Reshaping a nanobody against a Heyndrickxia DUF2019 protein

The surface this nanobody covered was mostly helical, a hydrophobic patch with acidic side chains on either flank. It belonged to a DUF2019 domain-containing protein from Heyndrickxia, and the sequence used may be a single domain of that protein.

Target: MDIQKYINEYIDSCILHGCATEEGNDKLINKSYKKIITNYNNLKRLDDIGLKALVKLLDHSNLSVQLWSASHLLSFNENLSKNKLEKLLLETGIVSLNAEITLEEWGNNQLRF

Starting nanobody (VHH, 113 residues): QVQLQESGGGLVQAGGSLRLSCAASGNTRELRLMGWYRQAPGKEREFVAAIVISGRTAYADSVKGRFTISRDNAKNTVYLQMNSLKPEDTAVYYCASIMFGYWGQGTQVTVSS

The two are predicted to dock like this:
């Protein structure tokens, strides 16, 4: 089991989740969500190595990858994560609304994965 | 847990208007991001519009300028005002709790030429 497998599955699942949300495919939304969480937890167990991998994903070209990685990094690097989420607010579509909700839930201590 | 009931569908001539309603029940977190999807016969379900509890909105390109999503948080009701309807808008319209993947039963909108 290497870290690159976790990173690749995390990326693929974030992309799929974004597409599924745009299509309203509830089964695929739920399946991809579970895979995102599984791979996040595997990366989190690797402490600094896993967290550094997530930080690199803030600059990924796919907006769903940016959203999920920023959301997961809030508890580890709040300022960096908030900065990325605030930039996502400038995007159009569902990703910008999810960024707003993530920031609100974080500020109210209600954010859960 | 979340119950969603759409209403307001029907038959309308091209160029006409309809207003859809979605009565929702659920806790505040489950209802933070609400939206409308639609599915035409033989096609995949597609995103139409979304609204956050704060009032920020997002729309599919195909409906921008013609459709307006709104919500009444006191009544837990989401609306879709559809103006300048086209035959291509004919579909079953579904209300959704987007973050949690809950869907209503749908309401038929038929736009005649």
């Amino acid at each position: 089991m290497d870290i690159q497998k976790y990173i690749n599955e995390y990326i693929d699942s974030c992309i799929l989740h974004g597409c599924a949300t745009e299509e309203g495919n509830d089964k695929l939304i739920n399946k991809s969500y579970k895979k995102i969480i599984t791979n996040y937890n595997n990366l989190k167990r690797l402490d600094d190595i896993g967290l550094k991998a997530l930080v690199k994903l803030l600059d990924h070209s796919n907006l769903s990858v940016q959203l999920w990685s920023a959301s997961h990094l809030l508890s580890f690097n709040e300022n960096l994560s908030k900065n990325k989420l605030e930039k996502l607010l400038l995007e159009t579509g569902i990703v910008s609304l999810n960024a707003e909700i993530t920031l609100e839930e974080w500020g109210n201590n209600q954010l859960r994965f | 847990q979340v119950q969603l009931q759409e209403s307001g569908g029907g038959l309308v001539q091209a160029g006409g208007s309809l207003r859809l309603s979605c009565a929702a029940s659920g806790n505040t977190r489950e209802l933070r991001l609400m939206g409308w999807y639609r599915q035409a016969p033989g096609k995949e379900r597609e995103f139409v519009a979304a609204i956050v509890i704060s009032g920020r909105t997002a729309y599919a390109d195909s409906v921008k300028g013609r459709f307006t999503i709104s919500r009444d948080n006191a009544k837990n009701t989401v609306y879709l005002q559809m103006n300048s309807l086209k035959p291509e808008d004919t579909a079953v319209y579904y209300c959704a709790s987007i973050m949690f993947g809950y869907w209503g039963q749908g309401t038929q909108v038929t736009v005649s030429s």

Numbering runs sequentially along each chain and follows no antibody scheme. The structures and all effects on binding were computed, and none was measured.

At the start, the target's I94, L97 and I101 made up the hydrophobic patch, covered by the binder's F47, L33, V52, A58 and M99. Next to it, target E100 met S54 and R56 of CDR2, while target E105 formed salt bridges with R29 and R32 of CDR1. On the other flank, the target's stretch from T21 to D26 lay against framework residues Y37, R45, F47 and W103. Each mutant was made from the best design so far, called the parent, and compared with it.

1. T28P/R32Q, both in CDR1, left predicted binding essentially unchanged. Position 28 had no lasting contact with the target as either residue. R32 had formed a salt bridge with target E105 and a hydrogen bond with target Q110, whereas glutamine lay against the target's I101 and E105 and hydrogen-bonded to the latter. A neutral polar side chain seemed an adequate substitute, though framework contacts also shifted. The starting design remained the parent.

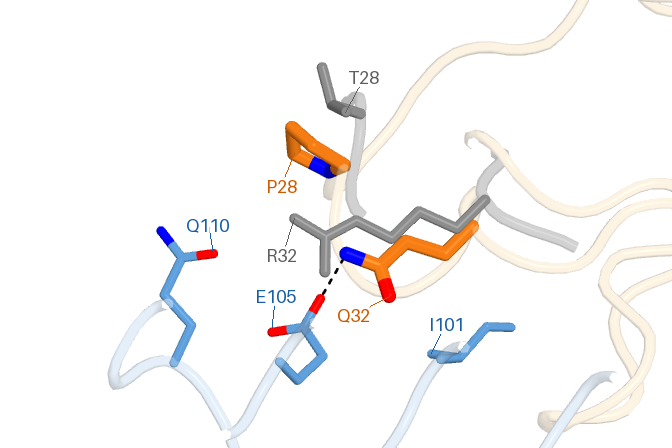
R32Q and T28P with target I101, E105 and Q110, showing old side chains in gray, new ones in orange and target residues in blue. Throughout, dashed lines are the polar contacts of just the one model drawn; the text follows the consensus of the predictions, so the two can differ.

2. With R32Y/V52F, in CDR1 and CDR2, predicted binding was sharply reduced. The mutant could not be placed reliably on the target, so its contacts were unknown. Aromatic rings had replaced both the arginine paired with target E105 and the small valine resting on target L97 and I101. Crowding or the lost charge might have been responsible, and neither swap was kept.

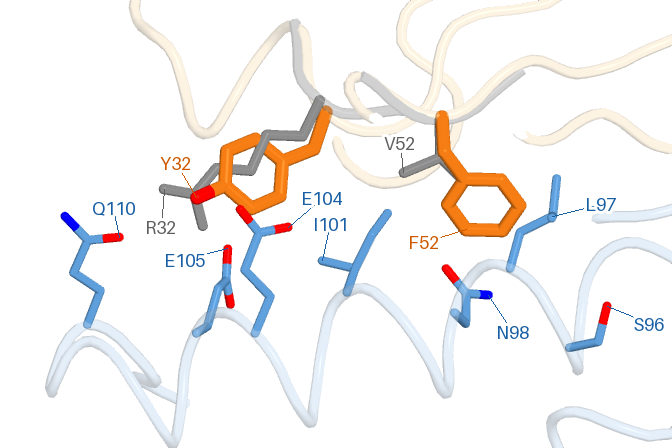
R32Y and V52F laid onto the parent's pose, with target residues including L97, I101, E105 and Q110.

3. G101S in CDR3 improved predicted binding by a large margin. Glycine had only grazed target D26. Serine also brushed the target's I29 and N30, and the binder's R32 settled against target I101. Such light contacts hardly explained the size of the gain; one possibility is that replacing a flexible glycine steadied the loop. This mutant became the parent.

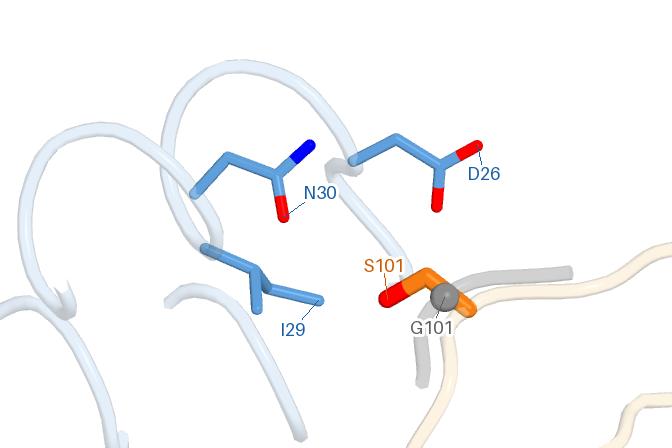
G101S beside target D26, I29 and N30.

4. R29Q/R32K in CDR1 made no appreciable difference to predicted binding. Glutamine at 29 gave up the salt bridge with target E105 and only skimmed that residue and target Q110. Lysine at 32 stayed against target I101 and paired with both E104 and E105 on the same helix, which may have made up for the loss. The parent was retained.

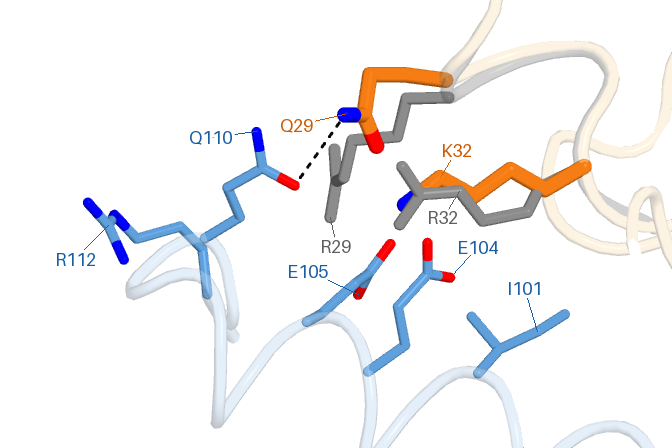
R29Q and R32K with target I101, E104, E105, Q110 and R112.

5. R29Y on its own reduced predicted binding. Tyrosine rested against target E105 but could not replace arginine's salt bridge to it, and the binder's R32 lost its contact with target I101. In this parent, the ring apparently offered too little in exchange for the charge pair. The swap was set aside.

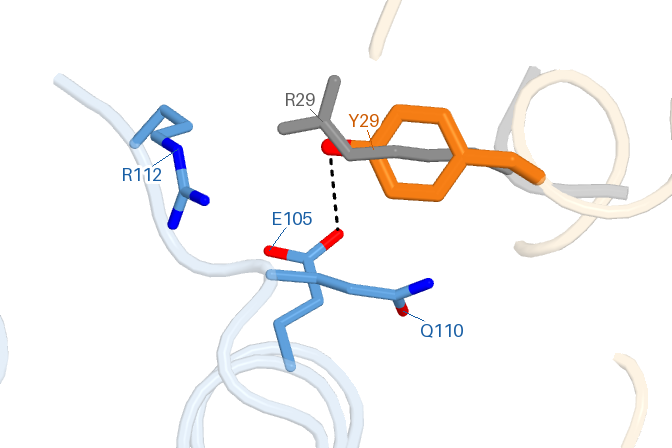
R29Y near target E105, Q110 and R112.

6. Predicted binding improved with V52T/M99R, in CDR2 and CDR3. Threonine, similar in shape to valine, kept the contacts with target L97 and I101 and added a hydrogen bond to target E100. Methionine at 99 had simply leaned on target I101. Arginine did so too, while also hydrogen-bonding to the target's N98 and T102 and forming a salt bridge with its E105. In CDR1, R32 gained a salt bridge with target E104. Both swaps added polar bonds while still covering the hydrophobic patch, so the credit could not be divided. The pair was carried forward.

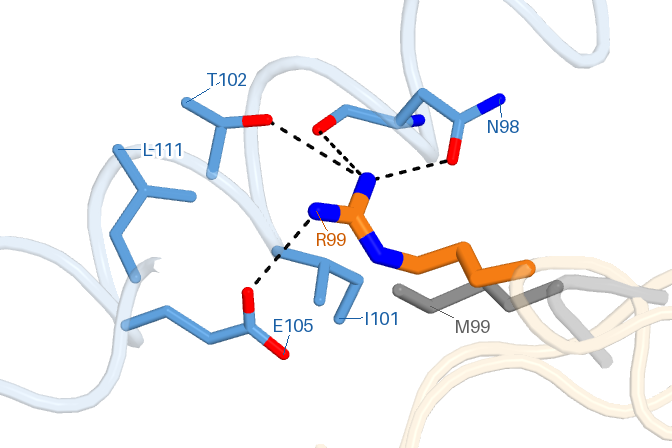
M99R among target N98, I101, T102, E105 and L111.

7. R56V in CDR2 reduced predicted binding. Arginine had hydrogen-bonded to the target's L89 backbone and to S96, lain along its L97 and E100, and formed a salt bridge with E100. Valine preserved only the nonpolar contacts with L97 and E100, and the binder's R32 lost hold of target E104. Leaving the E100 carboxylate without a polar partner at this position was a plausible cost. The parent stayed as it was.

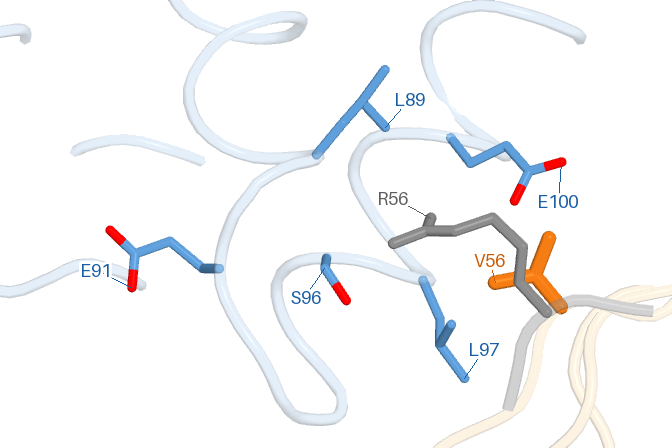
R56V with target L89, E91, S96, L97 and E100.

8. After R29Y/I53T, in CDR1 and CDR2, predicted binding was about the same. R29 had been engaging the target's E105, Q110 backbone and R112, whereas tyrosine just grazed Q110. The binder's R32 also lost its salt bridge with target E105. Position 53 remained at the fringe of target E104. These losses may have mattered little because the binder's R99 now paired with E105 as well. Neither swap was adopted.

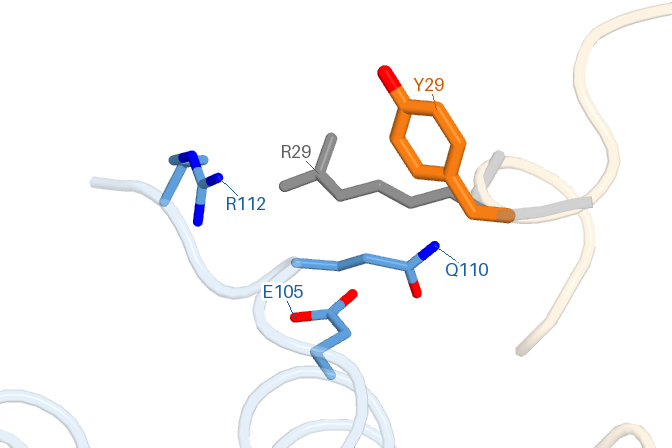
R29Y alongside target E105, Q110 and R112.

9. L33P/R99F, in CDR1 and CDR3, greatly reduced predicted binding. No trustworthy model of the complex emerged. In the parent, L33 had covered target L97, and R99 had bonded to the target's N98, T102 and E105. Phenylalanine cannot make those side-chain bonds, and proline may have distorted the backbone at the end of CDR1. Either could have done the damage, and both were discarded.

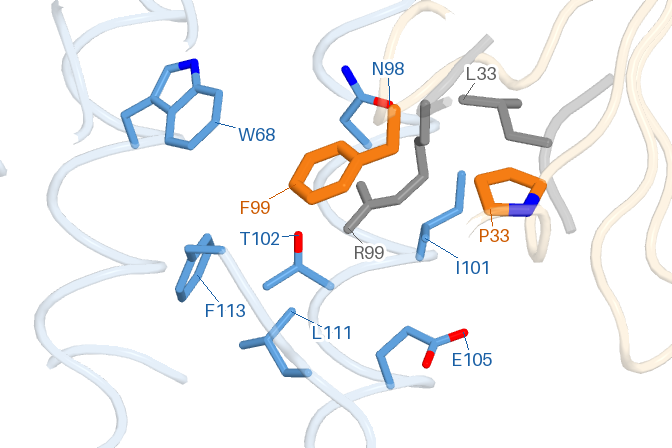
L33P and R99F with target residues including N98, I101, T102 and E105.

10. I98T in CDR3 reduced predicted binding. Both side chains made only glancing contact with target T21, so the visible changes lay elsewhere. The binder's R29 and R32 lost their salt bridges with target E105, and its R56 lost a hydrogen bond to the target's S96 backbone. A new bond from binder S101 to target N30 did not compensate. Isoleucine may have been supporting the shape of the loop, and it stayed.

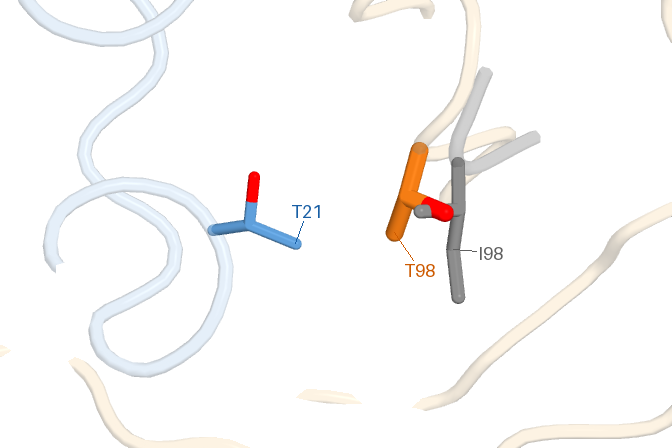
I98T next to target T21.

11. The pair R29Y/S101N, in CDR1 and CDR3, improved predicted binding. Where serine had only brushed the target's I29 and N30, asparagine reached far enough to hydrogen-bond to N30 and the D26 backbone and to nestle against D26 and I29. Tyrosine gave up the salt bridge with target E105 but lay against the target's E105 and Q110, keeping the hydrogen bond to the Q110 backbone. The binder's L33 also gained contact with target N98. Since R29Y had not helped earlier, asparagine was the likelier source of the gain, though it was not tested alone. Both swaps passed into the new parent.

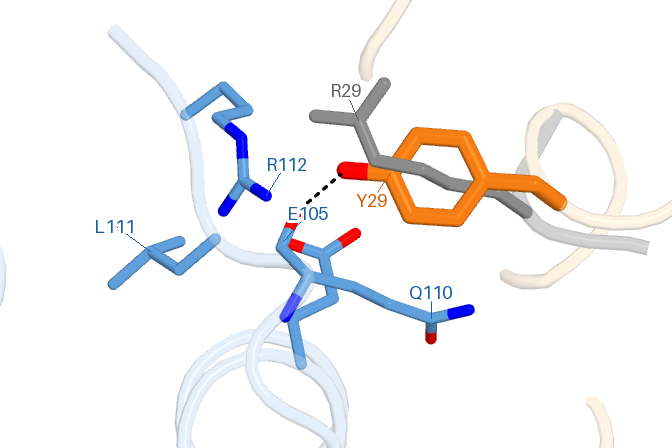
R29Y with target E105, Q110, L111 and R112.

12. Predicted binding was heavily reduced by R56Y/N101Y, in CDR2 and CDR3. Tyrosine at 56 merely touched target E100, with none of arginine's polar bonds. Tyrosine at 101 kept contact with target I29 and found a hydrogen bond to target H17, but abandoned those to the target's D26 and N30. Several CDR1 contacts went too. The rings seemed poor substitutes at these polar sites, although their separate costs were unknown. The parent was kept.

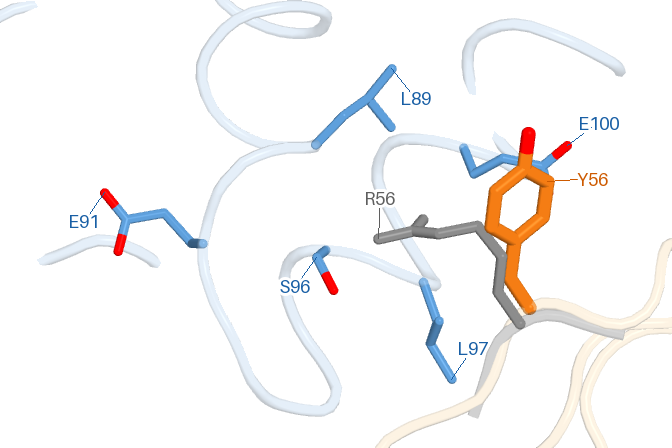
R56Y beside target L89, E91, S96, L97 and E100.

13. Y29F/S54D, in CDR1 and CDR2, left predicted binding roughly unchanged. Phenylalanine lay against target E105 and Q110 as tyrosine had, without the hydrogen bond to the Q110 backbone. Aspartate replaced serine's hydrogen bond to target E100 with a negative charge close to the target's E100 and E104. That looked unfavorable, and the contacts did not explain why it was tolerated. Neither swap was taken forward.

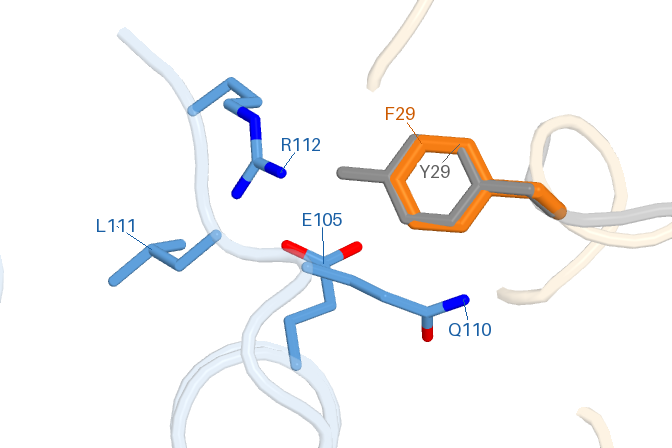
Y29F near target E105, Q110, L111 and R112.

14. The single CDR3 swap R99L reduced predicted binding by a wide margin. Leucine still touched target I101, but the hydrogen bonds to the target's N98 and T102 and the salt bridge with its E105 vanished. The binder's L33 also lost contact with target N98, and its R56 with target S96. This swap isolated the arginine's contribution and suggested that, in this parent, hydrophobic contact could not replace its polar bonds. R99 was retained.

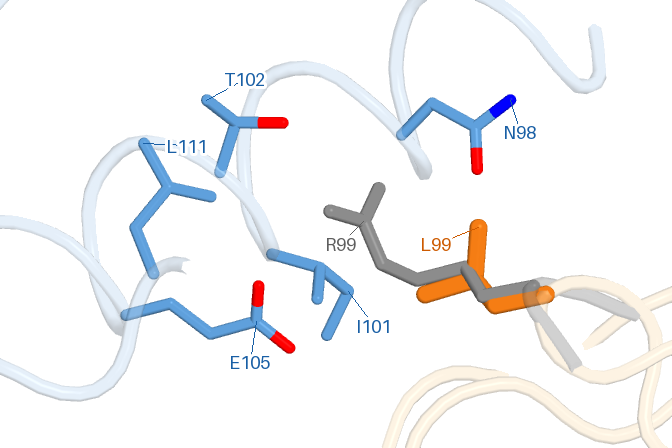
R99L among target N98, I101, T102, E105 and L111.

15. R56M/I98N, in CDR2 and CDR3, gave a steep reduction in predicted binding. Methionine stretched along the target's L89, S96, L97 and E100, much as arginine had, but made no polar bonds. Asparagine at 98 lost isoleucine's faint contacts with target T21 and I94, and the binder's R32, L33 and N101 each lost a contact. The swaps echoed the changes in mutants 7 and 10, so both may have contributed. The mutant was dropped.

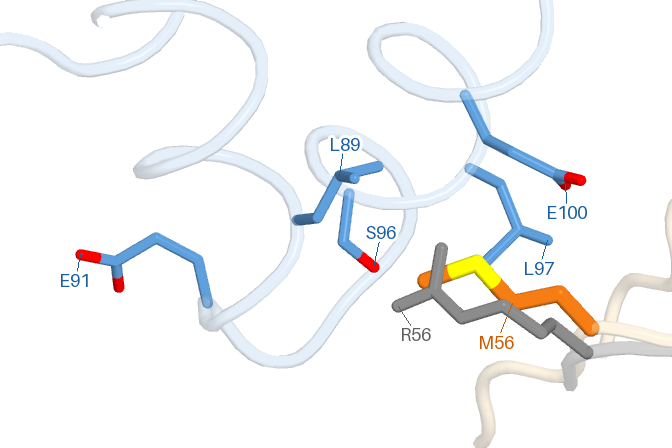
R56M with target L89, E91, S96, L97 and E100.

16. With R56T in CDR2, predicted binding was effectively unchanged. Threonine lost arginine's reach to target L89 and S96, along with the salt bridge, yet it made a hydrogen bond to target E100. The similarly sized valine had lacked that bond and fared worse, albeit in an earlier parent. Together they suggested that a polar partner for E100 mattered more here than length or charge. The parent kept its arginine.

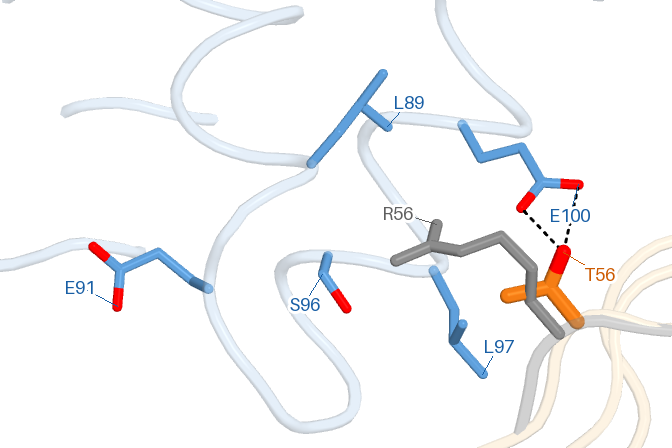
R56T near target L89, E91, S96, L97 and E100.

17. A50Q/I53L, both in CDR2, strongly reduced predicted binding. Alanine had sat just within reach of target L97, while the longer glutamine pressed against target I94. Leucine at 53 remained peripheral, skimming target E104. Elsewhere, the binder's R45 lost its salt bridge with target D26, and its R32 and L33 lost contact with target I101 and N98, respectively. A larger polar group at the hydrophobic patch may have nudged the whole binder, but the swaps were not separated. Both were rejected.

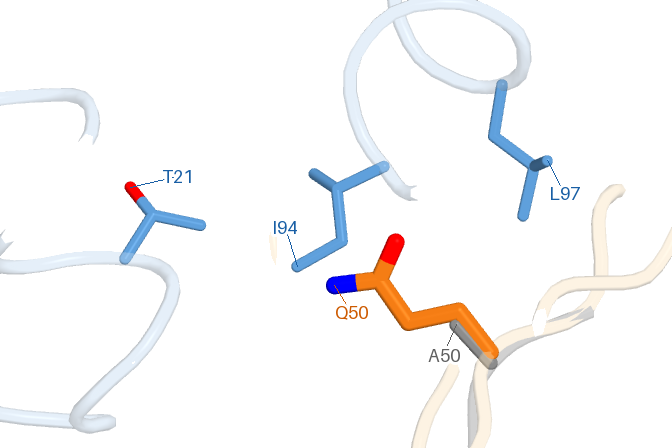
A50Q with target T21, I94 and L97.

18. Predicted binding was much reduced with Y29I/R99H, in CDR1 and CDR3. Isoleucine at 29 kept only a nonpolar contact with target Q110. Histidine at 99 touched target I101 and hydrogen-bonded to target E105, but no longer bonded to the target's N98 or T102. The binder's L33 and R56 lost the same contacts as with R99L, which pointed to the shorter, largely neutral histidine as the probable main cause. The parent was left alone.

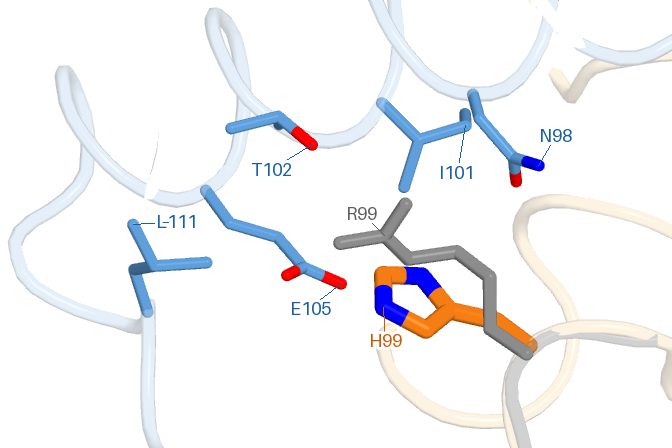
R99H beside target N98, I101, T102, E105 and L111.

19. T28P/I53T, in CDR1 and CDR2, had no clear effect on predicted binding. Position 28 again made no persistent contact, and threonine at 53 only grazed target I101 and E104, just as isoleucine had. The binder's R56 lost some nonpolar contact with target E100. Both swapped positions seemed too peripheral for these changes to matter, and the parent stood.

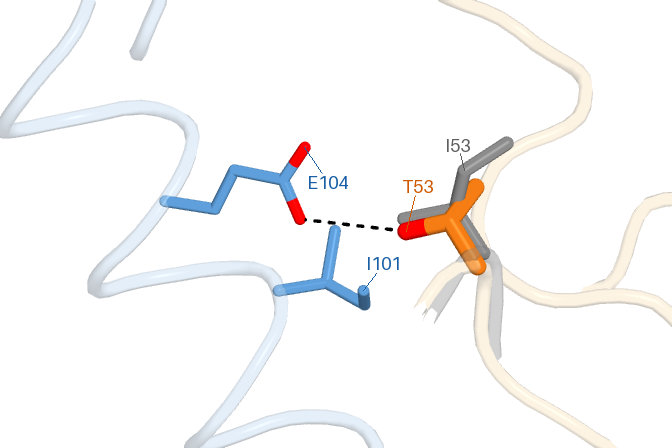
I53T near target I101 and E104.

The best design overall was mutant 11, which differed from the start by R29Y/V52T/M99R/G101N. Its predicted binding was greatly improved over the starting nanobody, and its interface was modelled with confidence.

Final design: QVQLQESGGGLVQAGGSLRLSCAASGNTYELRLMGWYRQAPGKEREFVAAITISGRTAYADSVKGRFTISRDNAKNTVYLQMNSLKPEDTAVYYCASIRFNYWGQGTQVTVSS

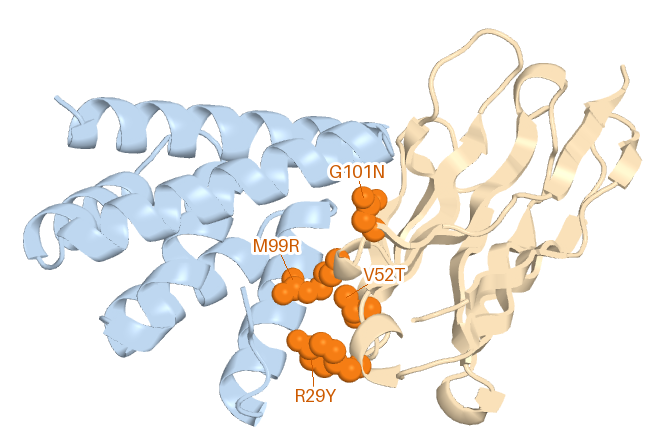
The whole final complex, with the target in pale blue, the binder in pale orange and the side chains that differ from the start as orange spheres.

The predictions favor a binder that covers this target's hydrophobic patch and bonds to the polar residues around it. The clearest case is arginine at binder position 99, long enough to lie across target I101 and engage the target's N98, T102 and E105. Binder position 101 favors a modest polar side chain, serine or asparagine, facing the target's D26, I29 and N30. Position 56 favors a hydrogen-bond donor for target E100, either arginine or threonine, and threonine at 52 can reach the same glutamate while covering target L97 and I101.

The best design also keeps L33, A50 and A58 by the hydrophobic patch, and I98, whose role appears indirect. Framework residues Y37, R45, F47 and W103 hold the target's T21 to D26 stretch, though they were never varied. There appears to be more freedom at binder positions 28, 53 and 54, at 32 among long polar side chains, and at 29 once R99 is in place.

The predictions argue against giving up arginine at 99, putting a nonpolar residue at 56, or making 98 polar. Rings at 32, 52, 56 or 101, proline at 33 and glutamine at 50 also call for caution, although each was seen only alongside another swap.